A phenylalanine, set in a helix beside an arginine and near several isoleucines, marked the site on small ribosomal subunit protein bS18 from Dictyoglomus turgidum. Lysine-rich loops bordered this partly hydrophobic surface.

Target sequence: MSNEKASTKAPKFAYPSKKKYCIFCSEKIDYIDYKNVERLKRFMTEKGKIIPRRISGNCARHQRQLSTAIKRARYMALLPYVVK

Starting nanobody sequence: QVQLQESGGGLVQAGGSLRLSCAASGSYYFLREMGWYRQAPGKQRELVAAIVNIGRKEYANSVKGRFTISRDNAANTVYLQMNSLKPEDTAVYYCNVDVYDEDDEKQDYWGQGTQVTVSS

Computed backbone of the complex, before any changes:
């Protein structure tokens, strides 16, 4: 199977490269609500796995909250469990 | 592997409004940022507005107070509401999406562009 990358030649600007930061910290979110399903989905793969910190940039505290919120949402049938 | 579908451009008189839409489809691992850039003839492409995943919105100084970026909660669709349009806003507007794959490699995707023309 061939993969076609739709990567364009986006110019690399001569300003400091953007380092990942915890988006939840930047928004001053103290609590990740399990009922906000669309927010949770943004940190999950299509198969329902949680995006790891090294890719999302989430801090340890918010990653724990995110994981807990997703588990609660799955238990309440608001989100599916992992799909193979 | 992301496809971007832009819409909403056109011709409008100064002081008017337009709303641009960009729907992202296809497969990706982690979407971090969506936004709008514009390029006028003979000028470099410039940032207009961006929204990071669930959070921060950024605007070019020239559009602050007039343009609003938003994102649909249920879909990967970003909108740019353009009010109080001026002739200097005339440009091709490009949707941009930044994603990361599971190896943490950043990949940029660009739409084909939509023309916005503001007549005086």
């Amino acid at each position: 199977m061939s993969n076609e990358k739709a990567s364009t030649k986006a110019p690399k600007f001569a300003y400091p490269s953007k380092k990942k930061y915890c988006i939840f910290c930047s928004e001053k979110i103290d609590y990740i609500d399990y009922k906000n399903v669309e927010r949770l989905k943004r940190f999950m793969t299509e198969k329902g796995k949680i995006i790891p910190r090294r890719i999302s940039g989430n801090c340890a505290r918010h990653q724990r909250q995110l994981s807990t919120a997703i588990k609660r949402a799955r238990y309440m049938a608001l989100l599916p469990y992992v799909v193979k | 592997q992301v496809q971007l579908q832009e819409s909403g451009g056109g011709l409008v008189q100064a002081g008017g409004s337009l709303r641009l839409s960009c729907a992202a489809s296809g497969s990706y691992y982690f979407l971090r940022e969506m936004g709008w850039y514009r390029q006028a003839p003979g000028k470099q492409r410039e940032l207009v507005a961006a929204i990071v995943n669930i959070g921060r919105k950024e605007y070019a100084n020239s559009v602050k107070g007039r343009f609003t970026i938003s994102r649909d909660n249920a879909a990967n669709t970003v909108y740019l509401q353009m009010n109080s349009l001026k002739p200097e806003d005339t440009a091709v507007y490009y949707c941009n999406v930044d994603v990361y794959d599971e190896d943490d490699e950043k990949q940029d995707y660009w739409g084909q562009g939509t023309q916005v023309t503001v007549s005086s």

All structures and outcomes here were computed predictions of the binding interface, not measurements. Residues are numbered sequentially along each chain, not by an antibody scheme.

At the start, binder Phe30 and Ile54 lay against target Phe43, while binder Arg32, Tyr100 and Asp104 met target Lys20. This design was the first reference, the best so far against which each mutant was compared.

## Mutant 1: I54M

I54M was predicted to impair binding severely. In CDR2, Ile54 had nestled against target Ile23, Phe24, Arg39 and Phe43, but the methionine mutant could not be placed reliably. Both side chains are hydrophobic, so the compact, branched shape of isoleucine may have mattered.

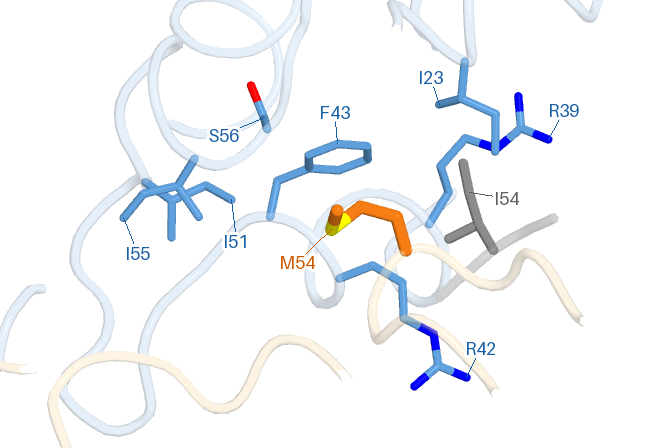
I54M near target Ile23, Arg39 and Phe43, with the old side chain gray, the new one orange and target residues blue. Each close-up shows one of several predicted models, with close polar atoms joined by dashes; the discussion ignores those that don't recur across predictions.

## Mutant 2: G26I + G55V

G26I + G55V underperformed badly in silico. Gly26 in CDR1 had only grazed target Glu46, and Gly55 in CDR2 target Glu27. No dependable pose emerged with the replacements. Branching next to the backbone restricts a loop's shape, which might have hurt at either position.

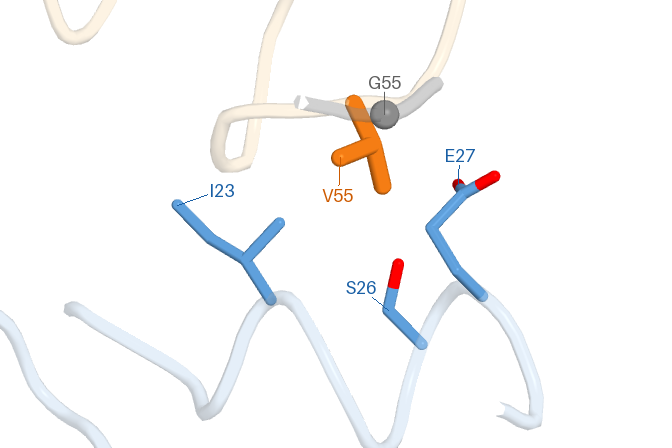
G55V overlaid on the reference pose, near target Ile23, Ser26 and Glu27.

## Mutant 3: F30Y + Y100D

With F30Y + Y100D, predicted binding fell sharply and the docking became uncertain. Phe30 in CDR1 had rested on target Phe43, Ile51, Ile55 and Ser56, and Tyr100 in CDR3 on target Lys20. A hydroxyl in the hydrophobic patch or the loss of the ring beside the lysine could have been responsible.

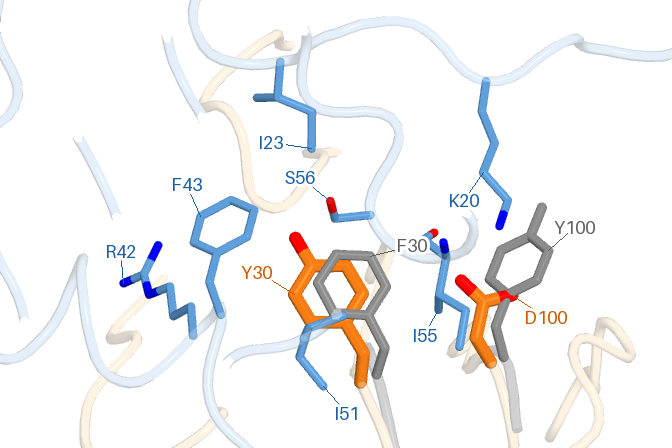
F30Y + Y100D overlaid on the reference pose, near target Lys20, Phe43, Ile51 and Ile55.

## Mutant 4: Y29F + R32P

Y29F + R32P fell far below the reference in silico, with no credible placement. In CDR1, Tyr29 had covered target Thr45, Ile51 and Ile55. Arg32 had lain along target Lys20 and Ile23 and hydrogen-bonded to the backbone of Tyr21 and Ser56. Proline cannot donate such bonds, making it the likelier cause, though neither edit was tested alone.

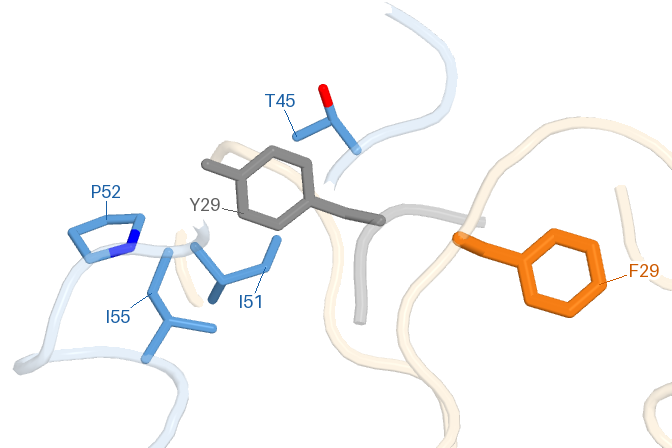
Y29F overlaid on the reference pose, near target Thr45, Ile51 and Ile55.

## Mutant 5: S27T + D108N

S27T + D108N was predicted to weaken binding greatly. Ser27 in CDR1 had merely brushed target Glu46, and Asp108 in CDR3 had no lasting partner. Those sparse contacts did not explain why such conservative edits left the pose unresolved.

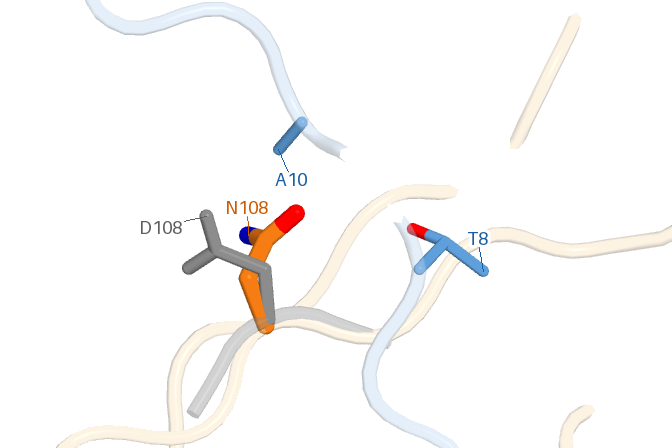
D108N overlaid on the reference pose, near target Thr8 and Ala10.

## Mutant 6: Y29Q

Y29Q underperformed in silico. Where Tyr29 had spanned target Thr45, Ile51 and Ile55, glutamine reached only Ile55. The binder shifted: Phe30 traded target Ile55 for Ile23, and Glu102 lost its backbone hydrogen bond to target Arg54. The broad ring had probably helped seat CDR1 in a way the slimmer, polar amide could not.

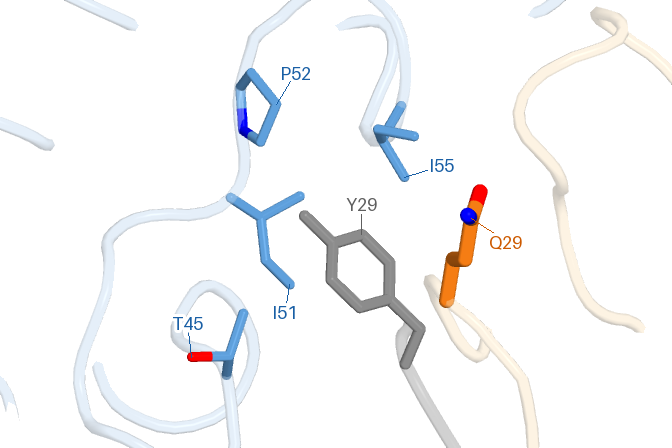
Y29Q near target Thr45, Ile51, Pro52 and Ile55.

## Mutant 7: G55N

G55N was predicted to impair binding heavily. Gly55 had scarcely met target Glu27, and with asparagine there the binder found no convincing position. A polar amide may have been ill suited to the neighborhood of target Ile23, although the contacts did not establish a cause.

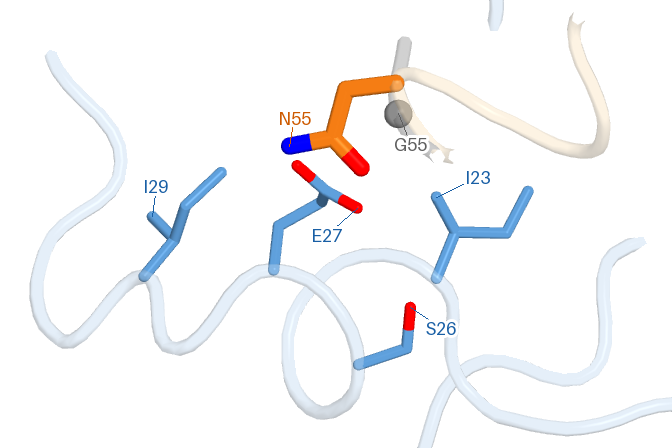
G55N overlaid on the reference pose, near target Ile23, Ser26, Glu27 and Ile29.

## Mutant 8: E102K

E102K left predicted binding essentially unchanged, and the reference was retained. The pose moved, but lysine kept the backbone hydrogen bond that Glu102 in CDR3 had made to target Arg54. A main-chain contact need not depend on the side chain, which may be why reversing the charge was tolerated.

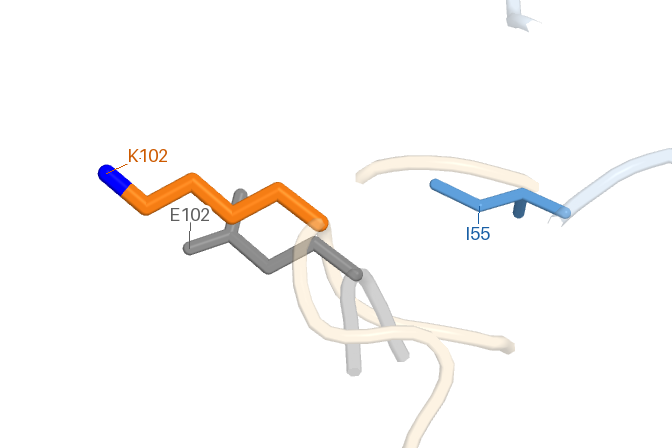
E102K near target Ile55.

## Mutant 9: G55L

G55L was predicted to improve binding and became the reference. Glycine had offered almost no contact, whereas leucine settled against target Ile23, Arg39, Arg42 and Phe43. It probably filled a hydrophobic recess lined partly by the arginines' aliphatic stems. Unlike the asparagine and valine tried earlier, it is both nonpolar and branched away from the backbone.

The binder also repositioned. Its Tyr28 gained packing and a hydrogen bond with target Glu46, Tyr29 left target Ile51, and Phe30 exchanged target Phe43 and Ser56 for Met44.

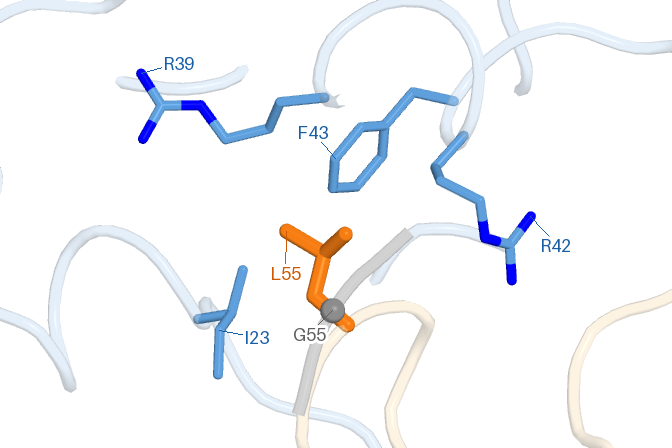
G55L near target Ile23, Arg39, Arg42 and Phe43, with the old binder overlaid on the new pose.

## Mutant 10: Y29D + L55F

Y29D + L55F underperformed by a wide margin in silico and yielded no trustworthy complex. Aspartate put a charge where Tyr29 had lain on target Thr45 and Ile55. Phenylalanine may have been too bulky for the space Leu55 occupied between target Ile23 and Phe43. Either edit could have been enough.

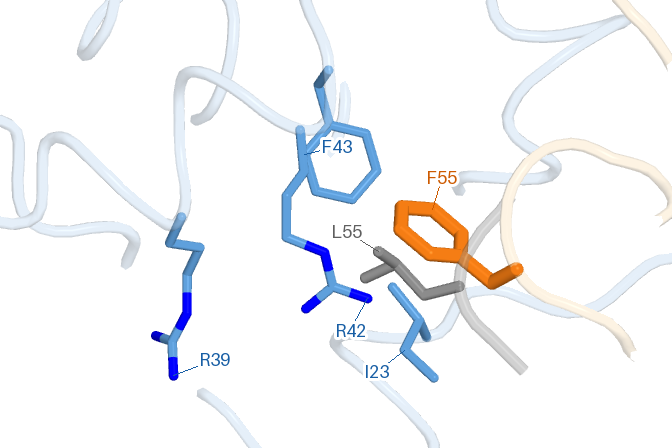
L55F near target Ile23, Arg39, Arg42 and Phe43.

## Mutant 11: D108G + Y109I

For D108G + Y109I, the predicted loss of binding was large. In CDR3, Asp108 had only skimmed target Ser7 and Tyr15, and Tyr109 made no consistent contact. The mutant's pose was indeterminate. The contacts gave no explanation, though the loop's own shape might have changed.

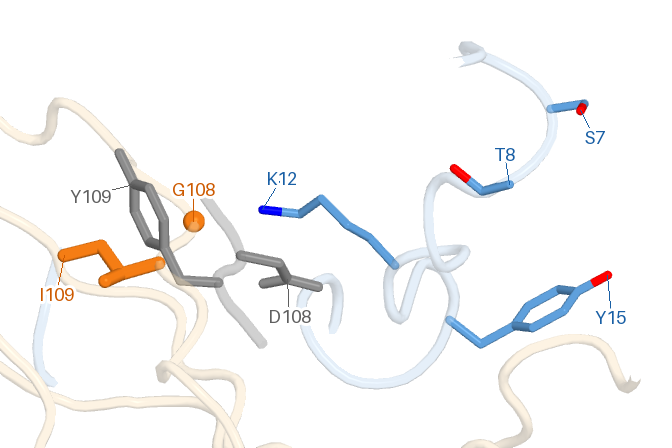
D108G + Y109I near target Ser7, Thr8, Lys12 and Tyr15.

## Mutant 12: I54V + Y100F

I54V + Y100F was predicted to impair binding. In the reference, Ile54 packed against target Arg42, Phe43 and Ser56, with a backbone hydrogen bond to Arg42. Valine kept only the packing on Arg42 and Phe43. Tyr100 had hydrogen-bonded to target Lys20 and leaned on Ile55, while phenylalanine, lacking the hydroxyl, hardly reached Lys20.

The pose slid, and new contacts with target Lys12, including a salt bridge from binder Asp98, apparently did not compensate. The cost could not be divided between the edits.

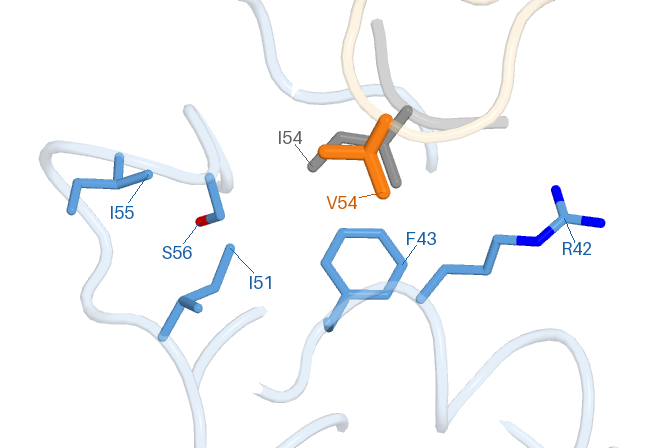
I54V near target Arg42, Phe43 and Ser56.

## Mutant 13: N53S + Q107W

N53S + Q107W did much worse than the reference in silico, leaving the binder's placement in doubt. Asn53 in CDR2 had packed against target Tyr21 and hydrogen-bonded to its backbone, a reach perhaps too long for serine. Gln107 in CDR3 had no stable contact, but a disturbance from the bulky tryptophan could not be excluded.

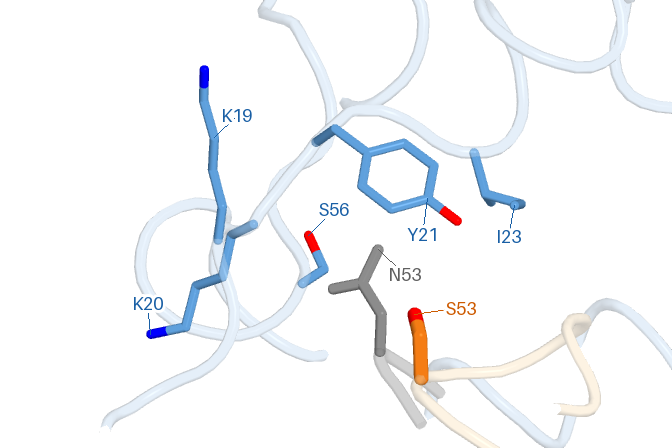
N53S near target Lys20, Tyr21 and Ile23.

## Mutant 14: Y28R + L55D

Y28R + L55D was predicted to impair binding drastically, and no clear pose formed. Tyr28 in CDR1 had both packed on and hydrogen-bonded to target Glu46, while Leu55 had sat against target Ile23 and Phe43. Each new residue carried a charge opposite to a nearby target side chain, but any attraction seemingly failed to replace the original fit.

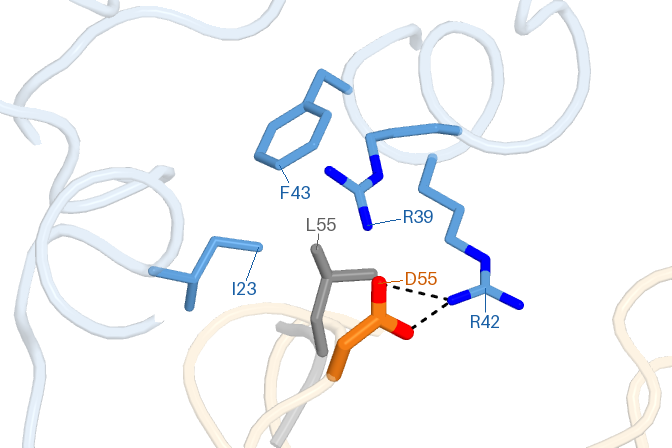
L55D near target Ile23, Arg39, Arg42 and Phe43.

## Mutant 15: L31I + Y109E

L31I + Y109E outperformed the reference in silico and replaced it. Neither original residue had touched the target consistently. Afterwards, Ile31 in CDR1 just grazed target Arg42, and Glu109 in CDR3 still had no regular partner.

Elsewhere, binder Arg32 and Asn73 gained hydrogen bonds to the backbones of target Ser56 and Glu38, respectively. Binder Tyr100 went from hydrogen bonding to packing on target Lys20, and salt bridges from binder Glu33 to target Lys18 and binder Asp104 to target Arg54 disappeared. The benefit was probably indirect, through loop shape or added negative charge near a basic target, and could not be assigned to either edit.

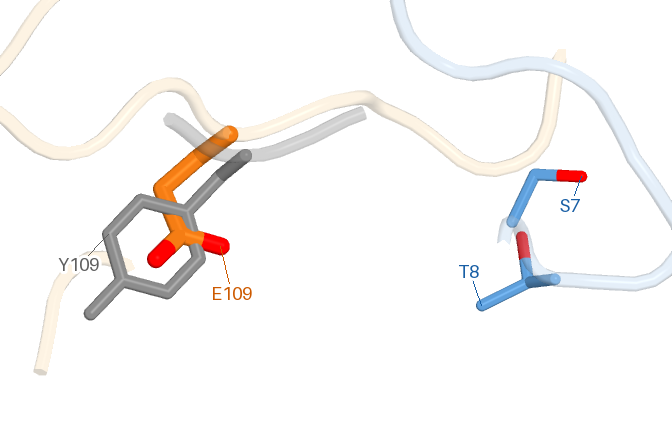
Y109E near target Ser7 and Thr8.

## Mutant 16: F30I

F30I caused a steep drop in predicted binding. Phe30 had bridged target Arg42, Met44, Ile51 and Ile55, and isoleucine retained only Ile51. Binder Ile54 also lost its backbone bond to target Arg42 and its contact with Ser56, and Tyr100 came off target Lys20. The ring appeared to support neighboring contacts in a way a smaller hydrophobic group could not.

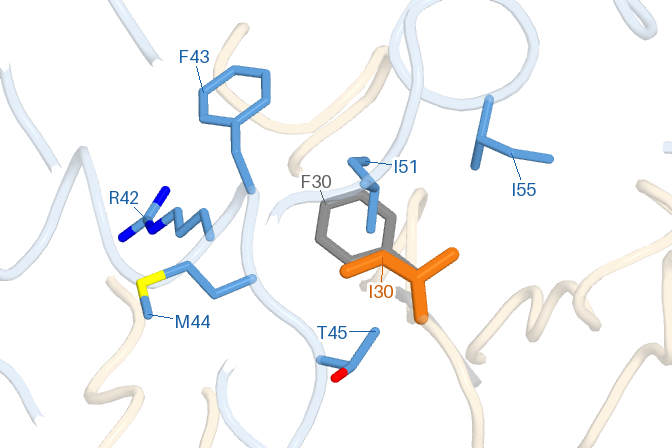
F30I near target Arg42, Met44, Ile51 and Ile55.

## Mutant 17: N53F

N53F underperformed severely in silico. Asn53 had been tied to the backbone of target Tyr21, whereas phenylalanine lay on target Arg42, Phe43 and Ile51 in a shifted pose. Binder Ile54 lost its backbone bond to Arg42 and its packing on Phe43 and Ser56. The new ring seemed to compete with its neighbor for the same patch while giving up a polar anchor.

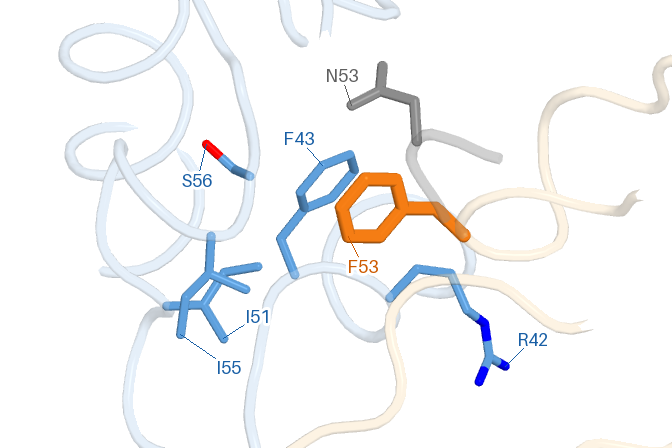
N53F near target Arg42, Phe43 and Ile51, with the old binder overlaid on the new pose.

## Mutant 18: N96P

N96P was predicted to impair binding markedly. Asn96, at the base of CDR3, had only lightly met target Lys18. Proline contacted target Lys12 instead, with the binder docked differently. Its rigid ring and missing backbone NH may have distorted the strand leading into the loop.

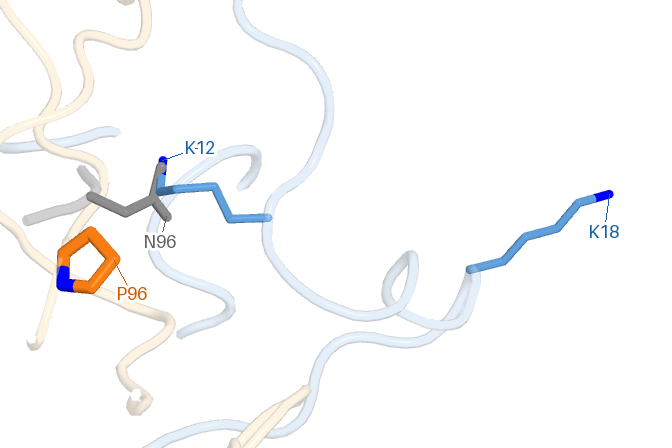
N96P near target Lys12 and Lys18.

## What the predictions favored

The best design was mutant 15, carrying L31I + G55L + Y109E. It far outperformed the starting nanobody in silico, though its interface was modelled with only moderate confidence.

Final sequence: QVQLQESGGGLVQAGGSLRLSCAASGSYYFIREMGWYRQAPGKQRELVAAIVNILRKEYANSVKGRFTISRDNAANTVYLQMNSLKPEDTAVYYCNVDVYDEDDEKQDEWGQGTQVTVSS

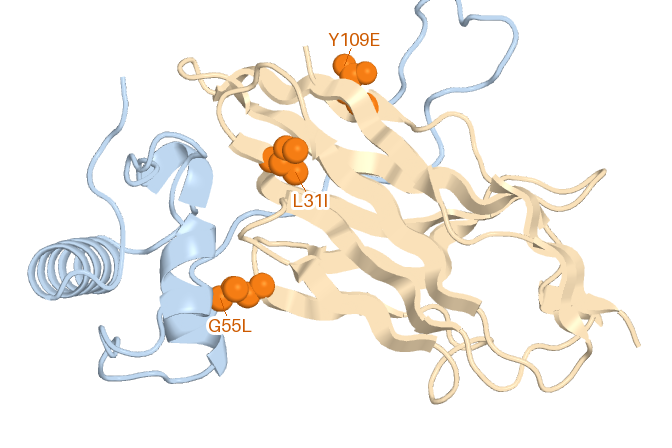
The final complex, with the target pale blue, the binder pale orange and side chains that differ from the start as orange spheres.

The predictions favored closely fitted hydrophobic side chains around target Phe43. Binder position 55 did best with leucine, against target Ile23, Arg39, Arg42 and Phe43, and position 54 with isoleucine. Phenylalanine at binder position 30 and tyrosine at 29 covered the adjoining surface around target Ile55.

Polar contacts framed this core. Binder Arg32 and Asn53 bonded to the target backbone, Tyr28 to target Glu46, and framework Asn73 to target Glu38 and Arg42. Binder Asp98 and Asp104 paired with target Lys18 and Lys20, although charge mattered little at position 102 when tested. Ile31 and Glu109 were supported only as a pair.

The predictions disfavored losing the rings at binder positions 29 and 30, methionine at 54, asparagine at 55, a large aromatic at 53 and proline at 96. Valine, phenylalanine and aspartate at 55 also fared poorly, but only alongside other edits. Overall, they favored filling the space beside target Phe43 while preserving the existing aromatic contacts and backbone hydrogen bonds.